Researcher: The target is the bacterial large ribosomal subunit protein bL21, and the binder is a nanobody. Residues are numbered straight along each chain as shown.
Target sequence: MYAIIEAGGKQYKVSKDSVIDVEKLGCGPKDEITFDNVLLVANDNEVKIGAPFVLGAKVLAAVTRNFKGRKVLAFKFRRRKSSKSKKGHRQQLSRVKIKEIVLG
Starting nanobody: QVQLVESGGGLVQAGGSLRLSCAASGRTSSIFYMGWFRQAQGKEREFVATISRRDGRTYYTNSVKGRFTISRDDATNTVYLQMNSLKPEDTAIYYCAASRSYGPAGVYRQEFYNYWGQGTQVTVSS

Predicted structure:
Amino acid sequence: MYAIIEAGGKQYKVSKDSVIDVEKLGCGPKDEITFDNVLLVANDNEVKIGAPFVLGAKVLAAVTRNFKGRKVLAFKFRRRKSSKSKKGHRQQLSRVKIKEIVLG
Amino acid sequence: QVQLVESGGGLVQAGGSLRLSCAASGRTSSIFYMGWFRQAQGKEREFVATISRRDGRTYYTNSVKGRFTISRDDATNTVYLQMNSLKPEDTAIYYCAASRSYGPAGVYRQEFYNYWGQGTQVTVSS
């Protein structure tokens, strides 16, 4: 069984025990959260597709770590101008472990 | 975990106003939604209003729009329900509820909420 969830404008394919890195959630390690923006749930026999969300579906997760990601340049057409900026594009991330996918 | 304590209930005449408060304590960092449900005698608990702690977006049941306003104070982890133009039909036990859900897809449903207060009685006399 897997689900597709939306967080921070991105989609993630997840199963039990998946580890994903999402935009900072504002909570600490060991905090439990729920993703209810579930776009799709699939198992061997059927696929439930949301419109836009699968009603009653939830993905239970625990935050394991908060950290800063890689520095990312914003524009493809721009020559490198100030790659050493302290306010460069290091995205703040939360690492979460998926505990369970629940259907309604 | 998280404890929710309501206050501000009481007896008021129809047309009157009350303000409910709900203070959250404990591990509140993963609480993304706080709001109110109510239960009249002999009826099921129903959604009233909720506010997002992340962006301040508000959600109301239709019967209270224009009369009730939900607000928050992030410094004290407290939400308020300002209830104006009260009607006898608003008589119920009002329960504070909180959710650790990241998004709002189930915000109107009881199963969305992980933590509940003990409730505060609101009685509106005719």
The complexes are computer models, and every effect on binding is a prediction scored from them, not a measurement. The first round makes two replacements, S29K/G103K. In the nanobody's CDR1, S29 rests against target C27 and hydrogen-bonds to target D31. In CDR3, G103 makes a backbone hydrogen bond to target D36. What happens when both become lysine?

Modeller: The pair is predicted to be severely damaging, so the starting sequence remains the working design. The model no longer places either lysine reliably, so no new contacts can be read. Two long, charged side chains are probably hard to fit where a small serine and a glycine sat, though the round can't say which one matters more.

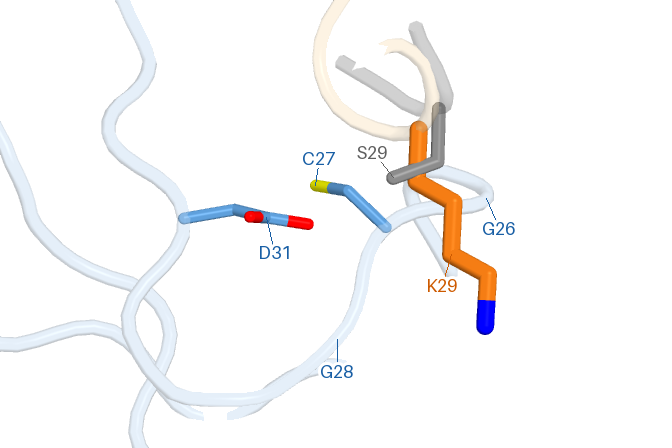
S29K in close-up, with the old side chain gray, the new one orange and target residues G26, C27, G28 and D31 blue. The close-ups each come from a single predicted structure, whose polar contacts are dashed; some don't hold up in repeat predictions, and the text doesn't count them.

Researcher: Next is R100K, alone. R100 in CDR3 lies along target E32 and I33, forms a salt bridge with E32, and shares a backbone-to-backbone hydrogen bond with target T34. Does lysine serve as well?

Modeller: It is predicted to be tolerated, with binding about level, and the working design keeps its arginine. K100 holds the backbone pairing with T34, but the steady contacts with E32 and I33 disappear. Lysine still carries a positive charge near acidic E32, which may be why so little is lost.

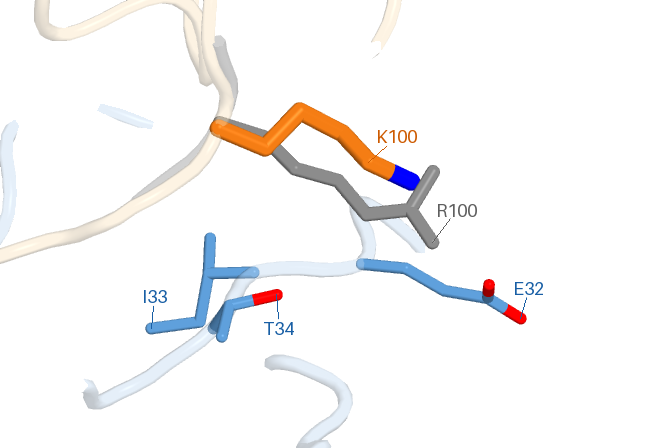
R100K beside target residues E32, I33 and T34.

Researcher: Now R27Y/Y102F. R27 in CDR1 has a salt bridge with target D31. Y102 in CDR3 packs among target A7, L25 and F35, and its backbone pairs with T34. The second replacement removes only a hydroxyl.

Modeller: Together they are expected to give a weaker binder, and neither is kept. Neither new side chain settles into a dependable position. Tyrosine can't replace arginine's charge opposite D31, which is a likely part of the loss, but the share due to Y102F stays unknown.

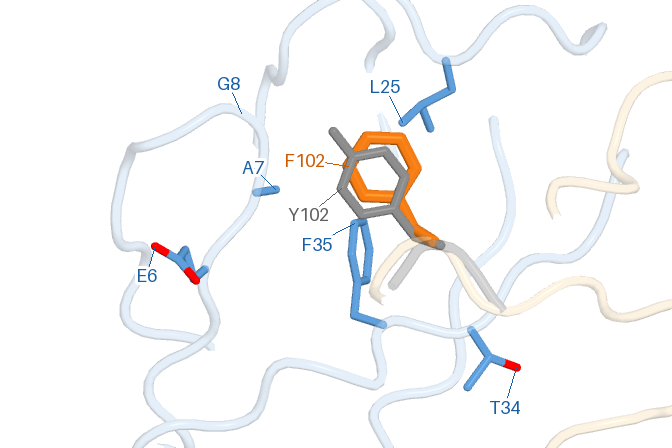
Y102F, with target residues E6, A7, G8, L25, T34 and F35 drawn.

Researcher: The next round is S30A/Q110E. S30 in CDR1 sits against target C27 and D31, while Q110 in CDR3 has no lasting contact with the target.

Modeller: This one is a predicted gain, and both replacements enter the working design. A30 keeps the same two neighbours, E110 still touches nothing steadily, and R100 even gives up its contact with I33. The contacts therefore don't explain the improvement, and the credit can't be divided between the two.

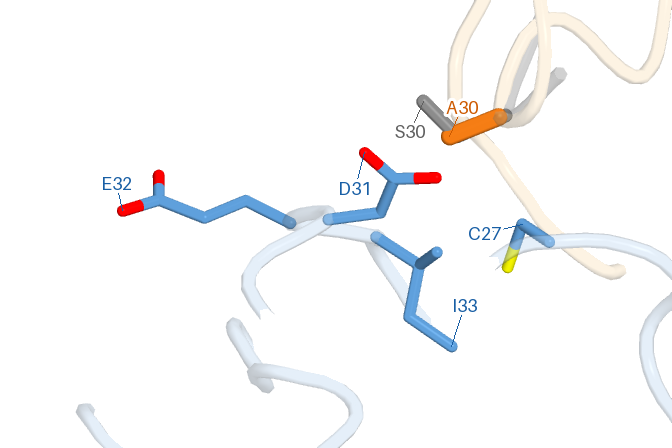
S30A near target residues C27, D31, E32 and I33.

Researcher: With A30 and E110 in place, R100Q/E111H comes next. R100 still has its salt bridge with E32 and its backbone pairing with T34. E111, near the end of CDR3, reaches target K58 through a backbone hydrogen bond.

Modeller: The prediction is a loss, so the working design stands. Q100 keeps the T34 pairing and its side chain bonds to the backbone of E32, but the salt bridge is gone. H111 keeps the K58 bond and adds contacts with G56 and K58. Since lysine at 100 is tolerated and neutral glutamine appears in a losing pair, positive charge may be what counts there, although H111 could share the blame.

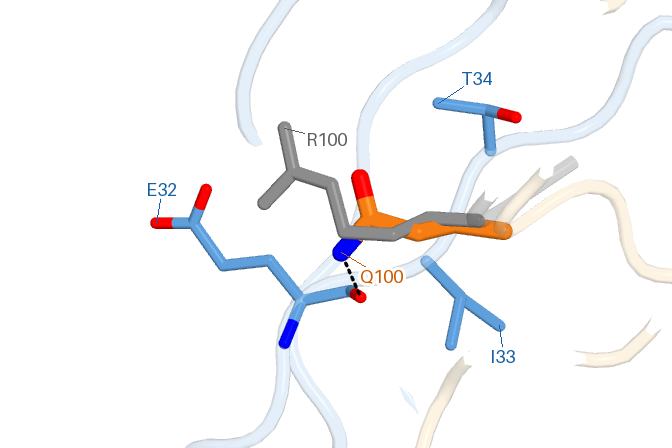
R100Q against target residues E32, I33 and T34.

Researcher: What about S29G/R54Y? S29 has the C27 contact and the D31 hydrogen bond, and R54 in CDR2 only grazes target K24.

Modeller: The double replacement is predicted to be harmful and is dropped. Neither new residue is placed with confidence. Glycine has no side chain with which to hold D31, a plausible cause, but R54Y changes at the same time and can't be cleared.

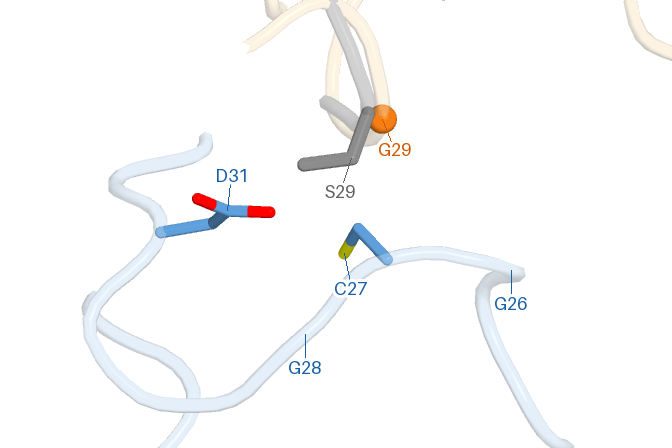
S29G, shown with target residues G26, C27, G28 and D31.

Researcher: Then R27N/A30Q, both in CDR1. R27 is salt-bridged to D31, and A30 is the newly adopted alanine lying against C27 and D31.

Modeller: A weaker binder is expected, and the working design is unchanged. The model leaves both side chains without a trustworthy position. Asparagine is neutral, so the charge pairing with D31 can't survive, which may contribute. Whether the bulkier glutamine at 30 also hurts is left open.

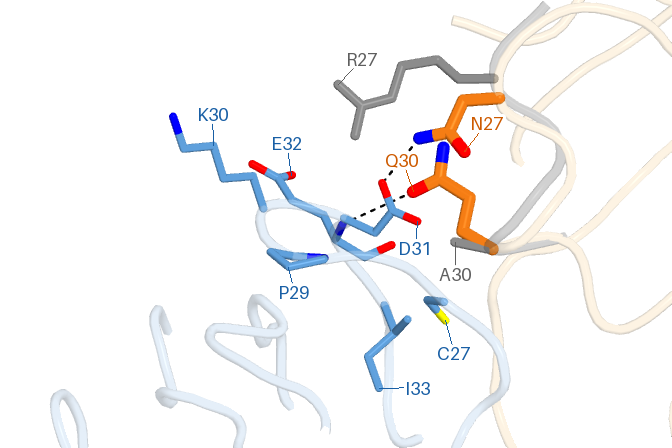
A30Q and R27N, with target residues C27, P29, K30, D31, E32 and I33.

Researcher: S29W/Y102D puts a large aromatic in CDR1 and an acid in CDR3. S29 has the same contacts as before. In the working design Y102 packs on A7, L25 and F35, hydrogen-bonds to the backbone of target G8, and pairs with T34.

Modeller: Binding is predicted to suffer a large loss, and neither replacement is adopted. No reliable placement emerges for W29 or D102. A charged aspartate is a poor match for the greasy surroundings of A7, L25 and F35, so it is a reasonable suspect, but the tryptophan isn't tested separately.

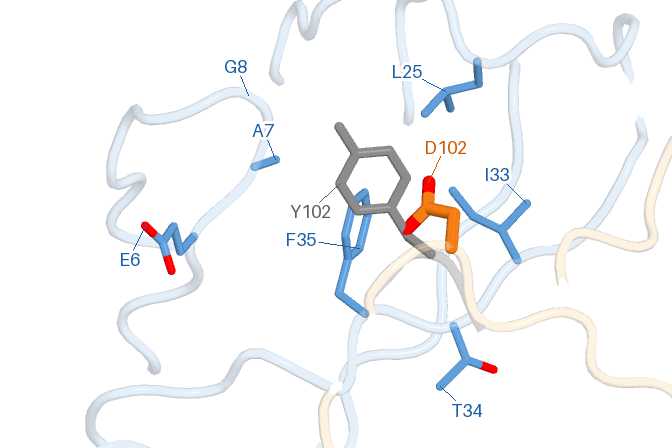
Y102D laid onto the earlier design's pose, near target residues E6, A7, G8, L25, I33, T34 and F35.

Researcher: A single replacement in CDR2 follows, S52N. S52 has no steady contact with the target.

Modeller: It is predicted to be harmless, but no better, so S52 stays. N52 doesn't touch the target either. Nearby R54 picks up a hydrogen bond to the backbone of K24 and a contact with L25, yet the prediction barely moves. Those extra contacts seem to add little.

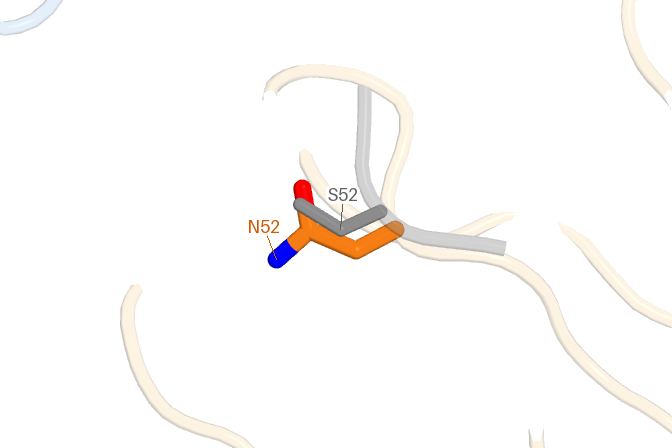
S52N in CDR2, where no target residue is close enough to be drawn.

Researcher: Back to CDR1 with A30S/F32Y. A30 touches C27 and D31, and F32 packs on target L25 and I33. One replacement restores the original serine, and the other adds a hydroxyl to the ring.

Modeller: The pair is expected to bind less well, so A30 and F32 remain. S30 keeps C27 but not D31. Y32 still packs on L25 and I33 and gains a hydrogen bond to the backbone of L25, while R100 loses its packing on E32. An added hydrogen bond evidently doesn't rescue the pair, and the contacts don't show which replacement costs more.

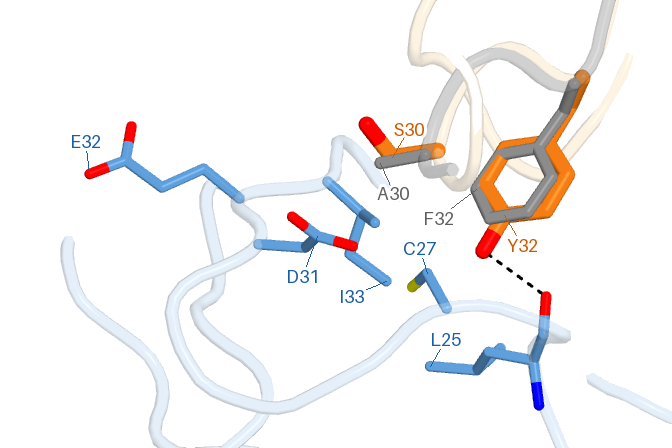
A30S and F32Y around target residues L25, C27, D31, E32 and I33.

Researcher: In CDR3, G106H is tried alone. G106 makes a backbone hydrogen bond to D36 on the target.

Modeller: It is predicted to be tolerated, with no real change, and glycine is retained. H106 trades that bond for packing on D36 and L55. G103 gains a backbone bond to N37, while S101 and A105 lose theirs to D36. Gains and losses may roughly cancel.

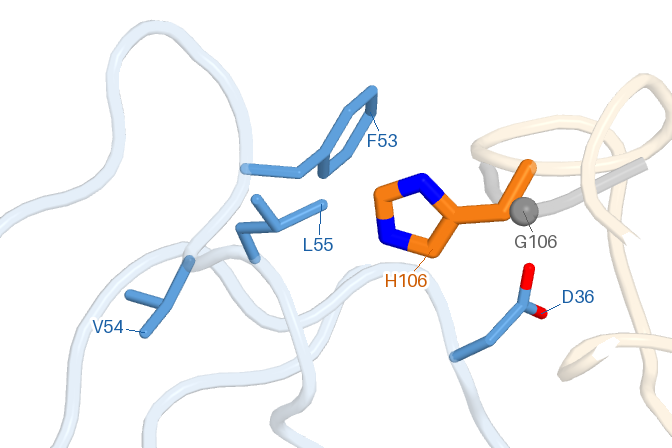
G106H with target residues D36, F53, V54 and L55.

Researcher: And G106K at the same position, again replacing the glycine that bonds to D36?

Modeller: Lysine is predicted to be damaging here, so glycine stays. That is surprising from the contacts alone: K106 packs on D36 and L55, its side chain bonds to the backbone of V54 and A57, and A105 picks up N37 while losing its bond to D36. The contact list doesn't explain why this fares worse than histidine, and it warns against counting contacts as strength.

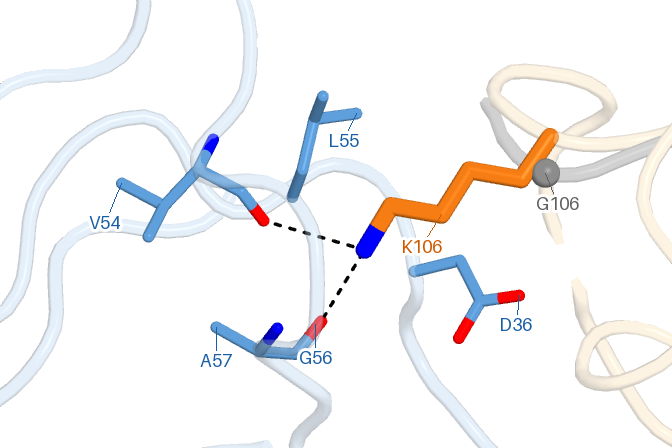
G106K among target residues D36, V54, L55, G56 and A57.

Researcher: F32S takes away the CDR1 ring that packs on L25 and I33, with nothing else altered.

Modeller: A large predicted loss follows, and F32 is kept. The serine isn't placed confidently. Small and polar, it can't fill the space of a phenylalanine against two greasy target residues, which probably accounts for the drop.

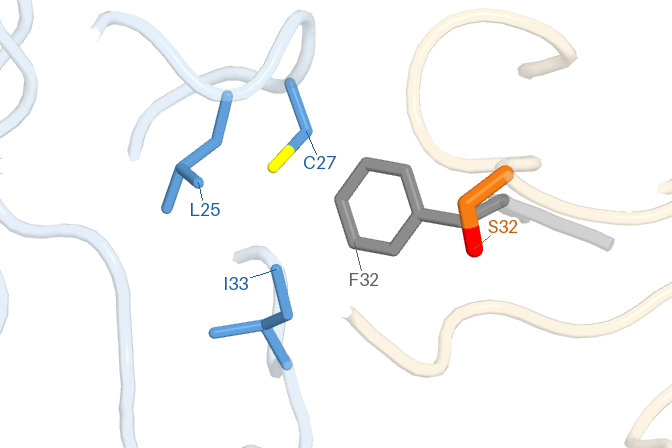
F32S facing target residues L25, C27 and I33.

Researcher: G103E/E111R changes charge at both ends of CDR3. In the working design G103 only lightly meets D36 and N37, and E111 has its backbone bond to K58.

Modeller: This is predicted to be highly damaging, and the working design doesn't change. Neither new side chain has a pose worth reading. Glutamate near acidic D36 and arginine near basic K58 both place like charges close together, a possible reason, but the two effects can't be separated.

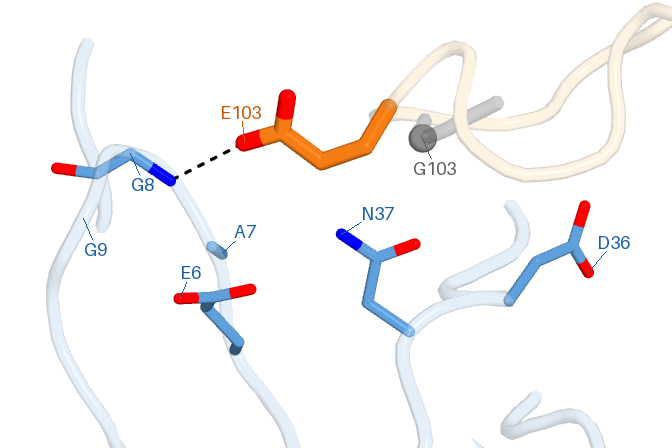
G103E, with target residues E6, A7, G8, G9, D36 and N37.

Researcher: G103A is a gentler test of that glycine, which has just the light contact with D36 and N37. It adds a single methyl group.

Modeller: Even so, a far weaker binder is expected, and G103 stays. The alanine has no dependable placement. As this replacement stands alone, the loss belongs to it, and it suggests there is little room for any side chain at 103.

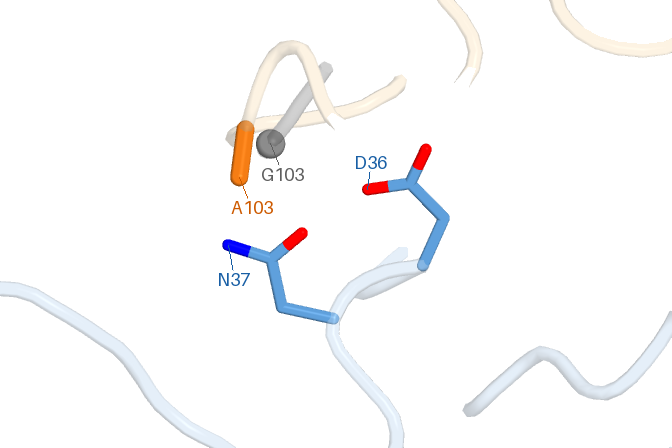
G103A beside target residues D36 and N37.

Researcher: Next door is P104N. P104 likewise makes only slight contact with target D36 and N37.

Modeller: Asparagine is predicted to be strongly advantageous, and it joins the working design. N104 forms hydrogen bonds to N37 through both its backbone and its side chain, at the cost of the S101 bond to D36. A polar side chain facing polar N37 is the likely benefit, and no other replacement shares the credit.

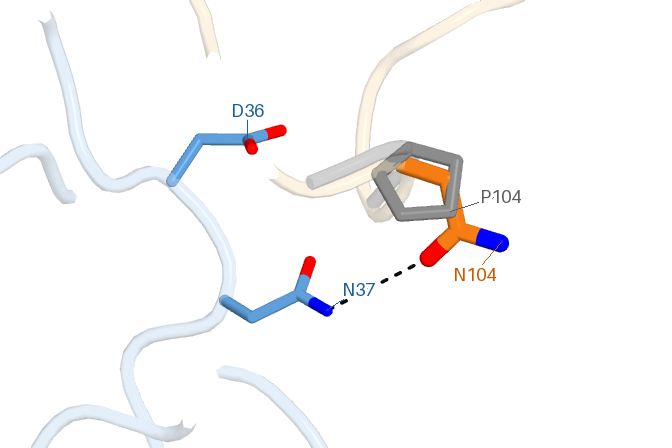
P104N at target residues D36 and N37.

Researcher: With N104 in place, F32I asks whether any greasy side chain will do where F32 packs on L25 and I33.

Modeller: Apparently not: a large loss is predicted, and F32 is kept. I32 still packs on I33 but no longer on L25, and A30 loses its contact with C27. Isoleucine is greasy but smaller and not aromatic, so the size or the flat ring of phenylalanine seems to matter.

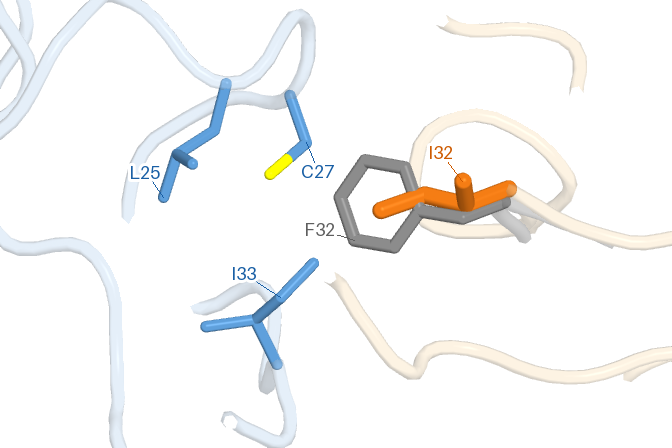
F32I near target residues L25, C27 and I33.

Researcher: Which sequence does that leave as the best overall?

Modeller: The design carrying S30A, P104N and Q110E, which is predicted to be a far stronger binder than the starting nanobody.
Best design: QVQLVESGGGLVQAGGSLRLSCAASGRTSAIFYMGWFRQAQGKEREFVATISRRDGRTYYTNSVKGRFTISRDDATNTVYLQMNSLKPEDTAIYYCAASRSYGNAGVYREEFYNYWGQGTQVTVSS

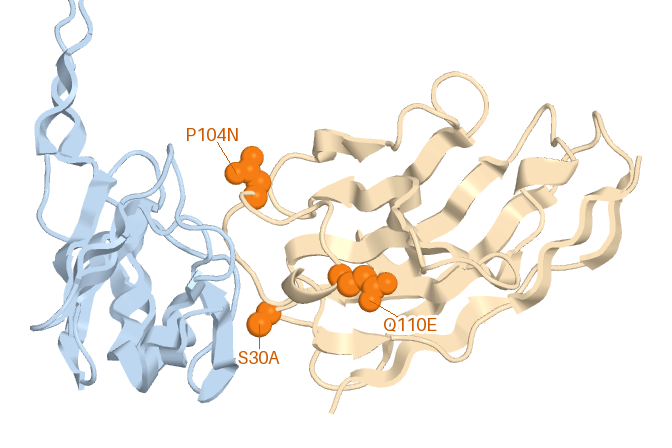
The whole final complex, target pale blue and nanobody pale orange, with the side chains that differ from the start as orange spheres.

Researcher: What, then, does this target want from a binder?

Modeller: The predictions favor a greasy anchor, well-placed charge and a slim CDR3 tip. The clearest anchor is phenylalanine at 32, against target L25 and I33: serine and isoleucine each fail alone, and tyrosine is unresolved because it came with A30S. Tyrosine at 102, among A7, L25 and F35, also looks worth keeping, though its replacements were only tried in pairs.

For charge, the target offers acidic D31 and E32. Arginine at 27 suits D31, and losing it coincides with a predicted loss in both pairs tried. At 100, arginine or lysine is acceptable, while neutral glutamine is doubtful.

At the CDR3 tip, position 103 should stay glycine, since even alanine is predicted to be very costly. Position 104 favors asparagine, which can hydrogen-bond to N37. Position 106 accepts glycine or histidine, but lysine is best avoided.

Other advice is more tentative. Serine at 29 is the safer choice, as lysine, glycine and tryptophan all sit in losing pairs. Small alanine at 30 and glutamate at 110 arrived together, so their separate worth is unknown. Glutamate at 111 is also best left alone, since both replacements there came in losing pairs. Position 52 seems free to vary, with little to gain. Above all, a new contact is a reason to test a replacement, not proof that it helps.